# Swaps in a nanobody against a Flavobacteriia glutaredoxin

Target, glutaredoxin from Flavobacteriia: MKVVLYGKRGHAYSVAFKNYLKCTDVVFEYKDISIDEQASEHTKMLYGGALKVPTLFVNDKVYLTPTTDEFNSIIKELY

Starting nanobody, numbered sequentially along the chain: EVQLLESGGGEVQPGGSLRLSCAASGFTLRSVFLSWYRQAPGKQREWVSEITEAGSIAYAESVKGRFTISRDNAKNTLYLQMSSLRAEDTAVYYCAKYERISRRVLELHWGQGTLVTVKP

Folding the sequences together gives this model.
Amino acid sequence: MKVVLYGKRGHAYSVAFKNYLKCTDVVFEYKDISIDEQASEHTKMLYGGALKVPTLFVNDKVYLTPTTDEFNSIIKELY
Amino acid sequence: EVQLLESGGGEVQPGGSLRLSCAASGFTLRSVFLSWYRQAPGKQREWVSEITEAGSIAYAESVKGRFTISRDNAKNTLYLQMSSLRAEDTAVYYCAKYERISRRVLELHWGQGTLVTVKP
Repeated sequence: MKVVLYGKRGHAYSVAFKNYLKCTDVVFEYKDISIDEQASEHTKMLYGGALKVPTLFVNDKVYLTPTTDEFNSIIKELY
Repeated sequence: EVQLLESGGGEVQPGGSLRLSCAASGFTLRSVFLSWYRQAPGKQREWVSEITEAGSIAYAESVKGRFTISRDNAKNTLYLQMSSLRAEDTAVYYCAKYERISRRVLELHWGQGTLVTVKP
């Protein structure tokens, strides 16, 4: 199982989702698109040129700007 | 069934070149969101390059100017032309397709990978 979160420092949903994952036993990687140029370029490609966050990768699935309810549902399915 | 098969990997000296191929079956490559990833020994898989449905191309900073992504619609094949290879480029290279499931959900389909070794 592989979980990656693209977020941005100071972005409410990015911070909330990162903190939620830190309180679980889910192993994840966090990339801040404001300092990670690879993640920033990747984000632009995923959103047609826009720098939107958060982006959640779970195994083979990519979730673009999930809502809090969607995020919670996705993470609960990992248990 | 979507299938991706990478080839063209091998051993090369620093400064050398290789062209990786990714043969696709079960779909056509025209207007498909495609990418190359790589995974070095003991490292996480990392994004290298991609071409979107609209034909926009991007590269990871570490390969910009040295790698070129392209596709040949007649052969249904995605390519990665690699030049000025360095030891740090040693990795298993994976071809991937993004399938759009909904407006906000994508699914990645992976090939099995091809090994590139740049000798020190």

Every structure and binding effect described here was predicted by computation, not measured.

## T52L

T52L underperformed the starting design in silico. In CDR2, threonine and leucine both rested against target M45, but the binder's F33 lost its contact with that methionine. The larger side chain may have disturbed the packing around it.

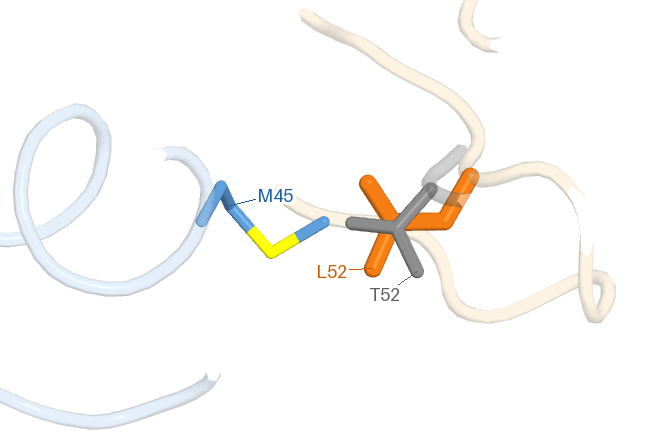
T52L beside target M45, with the old side chain gray, the new one orange and the target blue. Here and below, any dashes link polar atoms that lie close in one sampled model; a bond that most other predictions lack is treated as absent in the text.

## I57Y+L108N

Predicted affinity was lower for I57Y+L108N. CDR2 position 57 went from grazing target M45 to having no stable contact. In CDR3, N108 kept the backbone hydrogen bond to target D60 but lacked leucine's nonpolar contact with target V62. Framework contacts also shifted, and neither swap could be blamed alone.

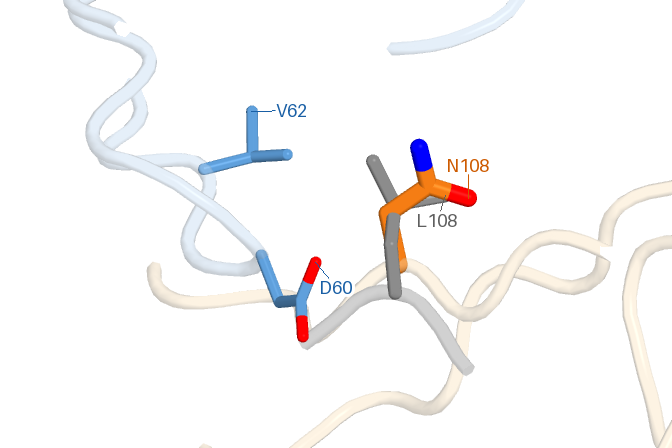
L108N with target D60 and V62.

## A58G+I101L

A58G+I101L outperformed the starting design in silico and became the incumbent. In CDR2, glycine gave up most of alanine's contact with target M45. In CDR3, L101 lay against target K61, whereas isoleucine had lacked a steady partner, and binder E107 gained a salt bridge to the same lysine. Engaging both its hydrocarbon stem and its charge plausibly outweighed the loss, though the swaps were not tested separately.

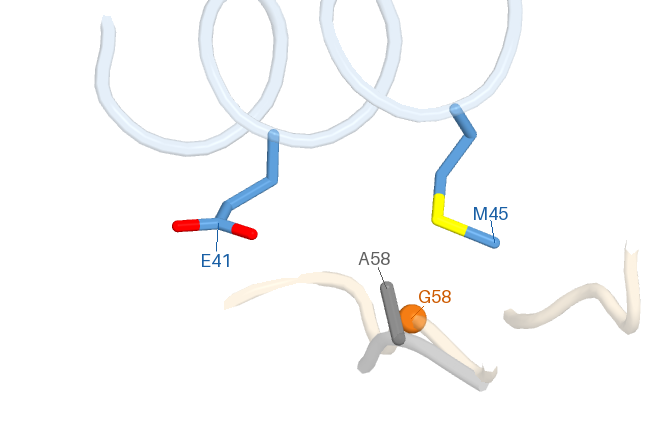
A58G with target E41 and M45.

## R104L+L108N

The R104L+L108N mutant was inferior to the incumbent by the score. Both CDR3 positions kept their backbone pairing. L104 touched target Y63, P66 and E70, but could not replace arginine's salt bridge to E70 or its extra hydrogen bonds to the target backbone at L64 and T65. Binder L101 also left target K61. These losses probably exceeded the value of the new packing.

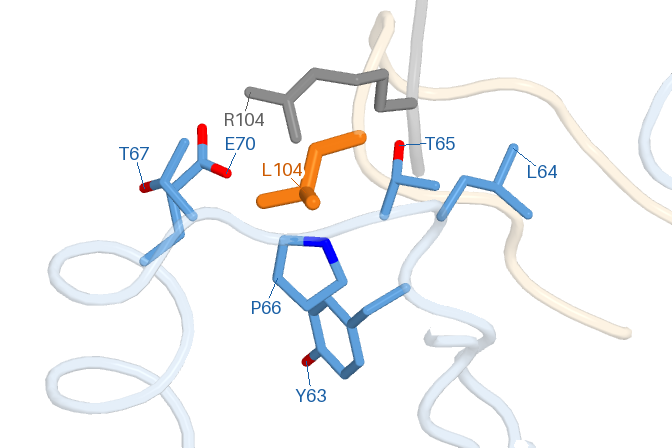
R104L with target Y63, L64, T65, P66 and E70.

## F33W

F33W was predicted to bind better and was carried forward. This CDR1 residue sat against target L46 before and after, and the broader indole may have covered that leucine more fully. In the framework, Q44 gained a hydrogen bond to target K2, and E61 came against target E37.

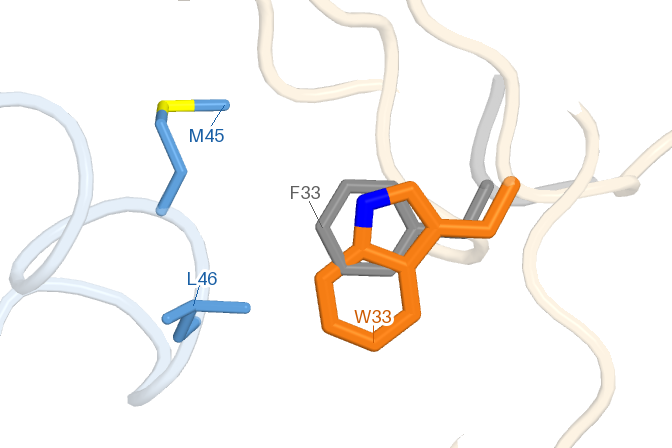
F33W with target M45 and L46.

## S31G+Y98T

By the model, S31G+Y98T was more likely to bind, and both swaps joined the incumbent. CDR1 position 31 had no lasting target contact in either form. In CDR3, threonine gave up tyrosine's hydrogen bond to target H42 and its packing against target L46. The contacts did not explain the gain.

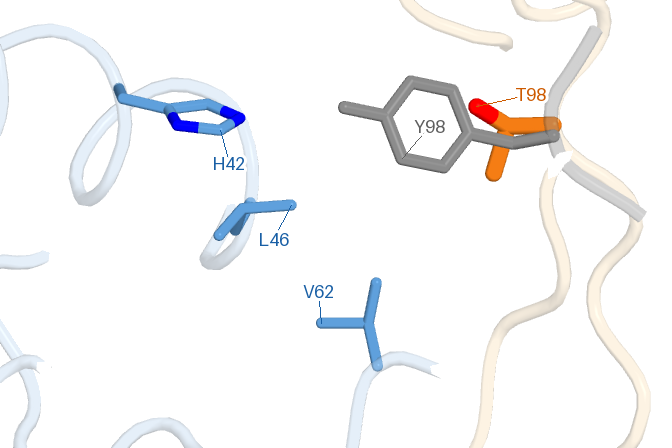
Y98T with target H42, L46 and V62.

## L106Y+E107Y

L106Y+E107Y had lower predicted affinity than the incumbent. In CDR3, Y106 kept its backbone bond to target V62, but its packing moved from V62 and L64 to L46 and L64 of the target. Y107 traded the salt bridge with target K61 for a hydrogen bond to target D60, and binder L101 lost K61 too. A looser hold on that lysine may have contributed.

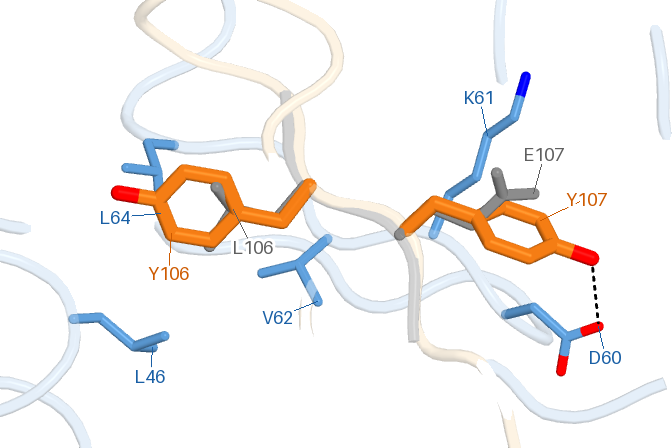
L106Y+E107Y with target L46, D60, K61, V62 and L64.

## W33F+L108I

W33F+L108I underperformed by a wide margin in silico. The restored F33 only brushed target M45 and L46, and binder T52 lost M45. I108 kept the backbone bond to target D60 and added contact with target V62, which L108 no longer made in the incumbent. Given the earlier F33W result, removing tryptophan likely caused part of the drop.

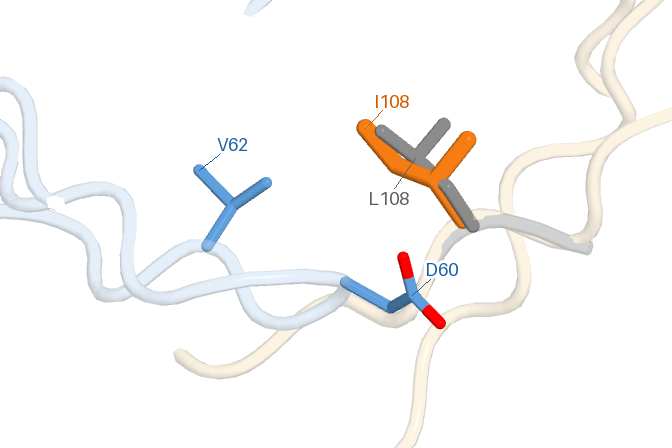
L108I with target D60 and V62.

## R103W+L106D

Predicted affinity was far lower with R103W+L106D. Neither new CDR3 residue held a steady contact. R103 had only skimmed target L64, but L106 had paired with the backbone of target V62 and nestled against V62 and L64. Binder L101 and E107 also stopped packing against target K61. A carboxylate at this nonpolar patch probably dislodged the loop, though it was not tested alone.

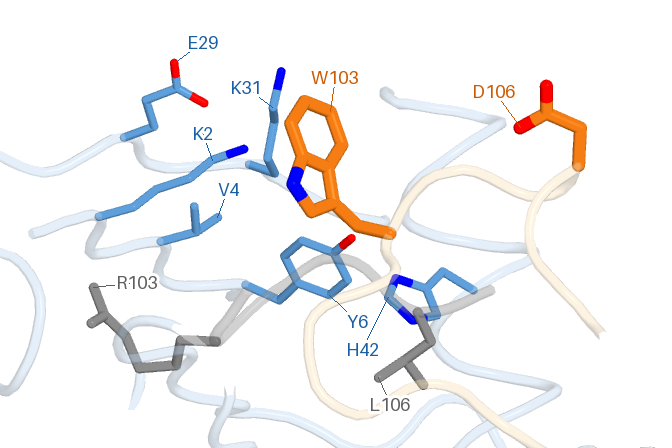
R103W+L106D, with the old binder laid onto the new pose, and target K2, V4, Y6, E29, K31 and H42.

## I57L+R103W

I57L+R103W was predicted to bind worse. Both positions stayed peripheral, 57 near target M45 and 103 near target L64, while binder T52 lost its contact with M45. The drop was smaller than when R103W accompanied L106D, which suggested that the aspartate had done much of the damage there.

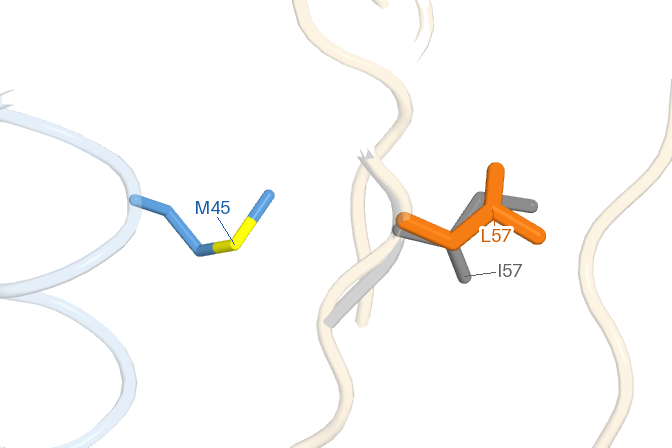
I57L with target M45.

## R103T+R104N

R103T+R104N was about level with the incumbent by the score and was not kept. T103 remained marginal. N104 preserved the hydrogen bonds and packing with target L64, lost the bond to target T65, and replaced the salt bridge to target E70 with a hydrogen bond. A neutral donor reaching both L64 and E70 apparently sufficed in this pairing.

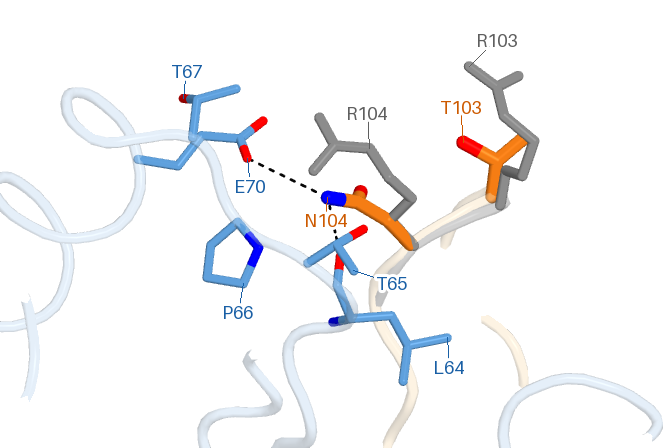
R103T+R104N with target L64, T65 and E70.

## R104E

R104E made the nanobody less likely to bind, by the model. Only the backbone pairing with target L64 survived at this position. Glutamate could not donate hydrogen bonds to the target's backbone carbonyls and shared the charge of target E70, which plausibly explained the loss.

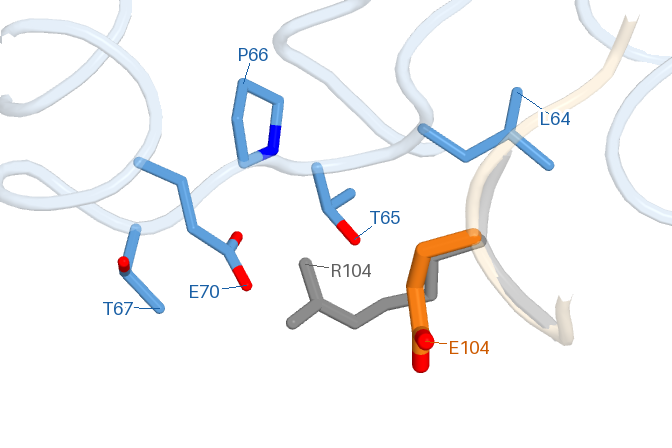
R104E with target L64, T65 and E70.

## T52I+L108F

In silico, T52I+L108F underperformed the incumbent. I52 lost threonine's contact with target M45, and among several framework changes, binder K64 lost its salt bridge to target E41. F108 kept the backbone bond to target D60 and reached target V62, but that added packing did not rescue the pair.

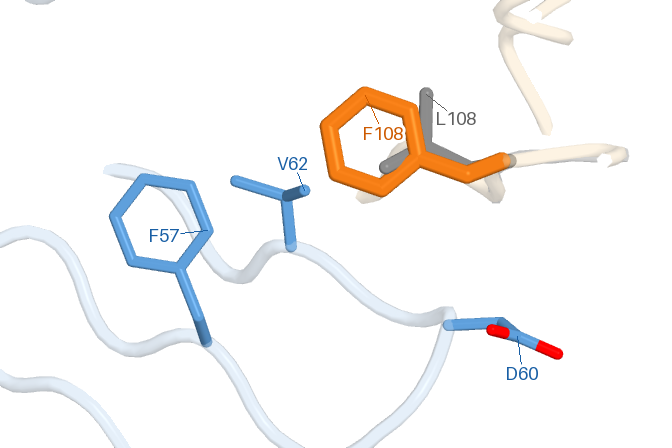
L108F with target F57, D60 and V62.

## L106I+L108R

The L106I+L108R mutant was far inferior by the score. I106 held target V62 but lost target L64, and binder R104 lost a hydrogen bond to the L64 backbone. R108 added a bond to the backbone of target N59 and contact with V62. Isoleucine's branching near the backbone may have fitted poorly, or arginine's charge may have been costly beside valine; the mutant could not distinguish these.

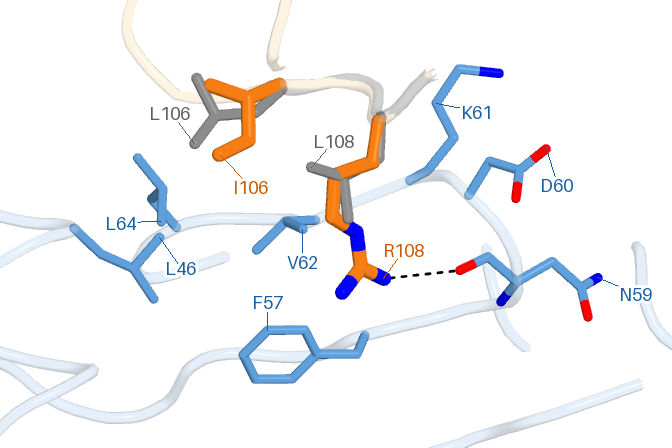
L106I+L108R with target N59, D60, V62 and L64.

## W33F+R104K

W33F+R104K was predicted to bind much worse. F33 again made only glancing contact with target M45 and L46. K104 retained most of arginine's interactions, including the salt bridge to target E70, but lost the side-chain bond to the backbone of target L64. Both mutants containing W33F fell steeply, pointing to the missing tryptophan without clearing the lysine.

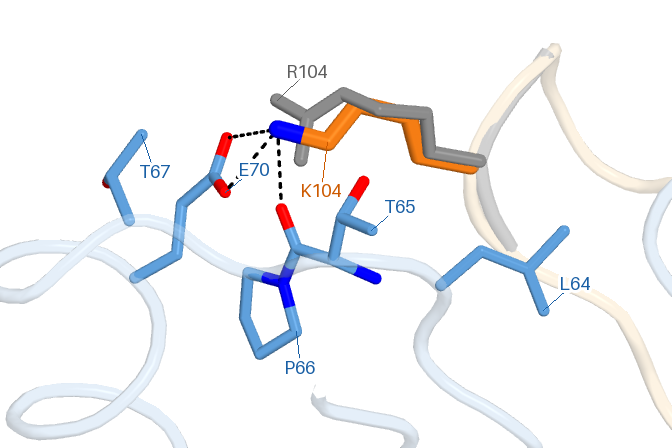
R104K with target L64, T65 and E70.

## T52F+R104S

For T52F+R104S, predicted affinity was much lower. F52 still lay against target M45, while S104 kept only its backbone pairing with target L64. Serine was probably too short to reach target E70, and added bulk at 52 may have compounded the loss, as T52L suggested.

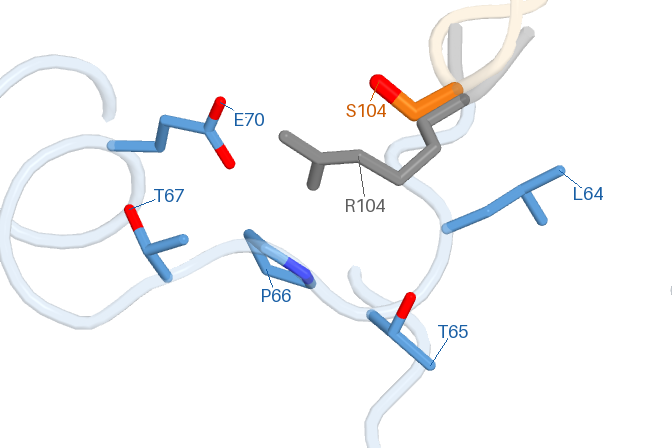
R104S with target L64, T65 and E70.

## S31G+F33W+A58G+Y98T+I101L

The best design carried these five swaps and far outperformed the start in silico, with a confidently modelled interface.

Final sequence: EVQLLESGGGEVQPGGSLRLSCAASGFTLRGVWLSWYRQAPGKQREWVSEITEAGSIGYAESVKGRFTISRDNAKNTLYLQMSSLRAEDTAVYYCAKTERLSRRVLELHWGQGTLVTVKP

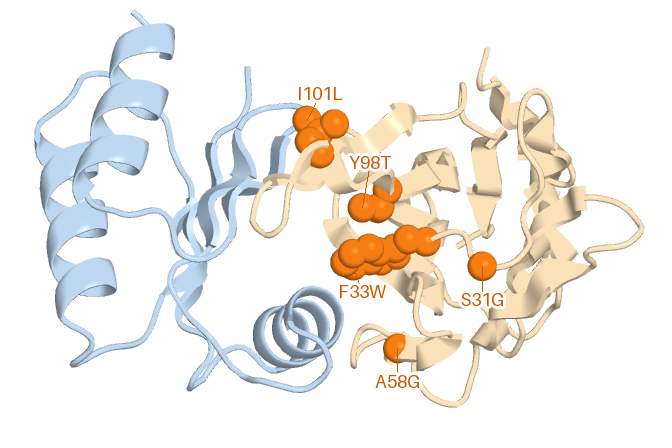
The final complex, with the target pale blue, the binder pale orange and side chains that differ from the start as orange spheres.

## What the predictions favored

The predictions favored a CDR3 paired backbone to backbone with the target, through binder positions 104, 106 and 108 opposite target L64, V62 and D60. Position 104 did best with a hydrogen-bond donor reaching both target E70 and the L64 backbone: arginine, or asparagine alongside R103T. Leucine at 106 suited the nonpolar patch of target V62 and L64, while binder L101 and E107 offered target K61 a nonpolar surface and an opposite charge. No mutant replacing binder L108 improved, although each also carried another swap.

Outside CDR3, the clearest predicted preferences were a large tryptophan at 33 against target L46 and a small threonine at 52 against target M45. The framework also carried part of the interface, with W47 against target E41, H42 and M45, and K64 forming a salt bridge to E41.

The model argued against larger hydrophobic residues at binder position 52, a return to phenylalanine at 33 and an acid at 104. From paired swaps, it also disfavored an acid at 106 and loss of the E107 salt bridge. Extra contacts alone were a poor guide, since several inferior mutants gained them and one superior mutant shed them.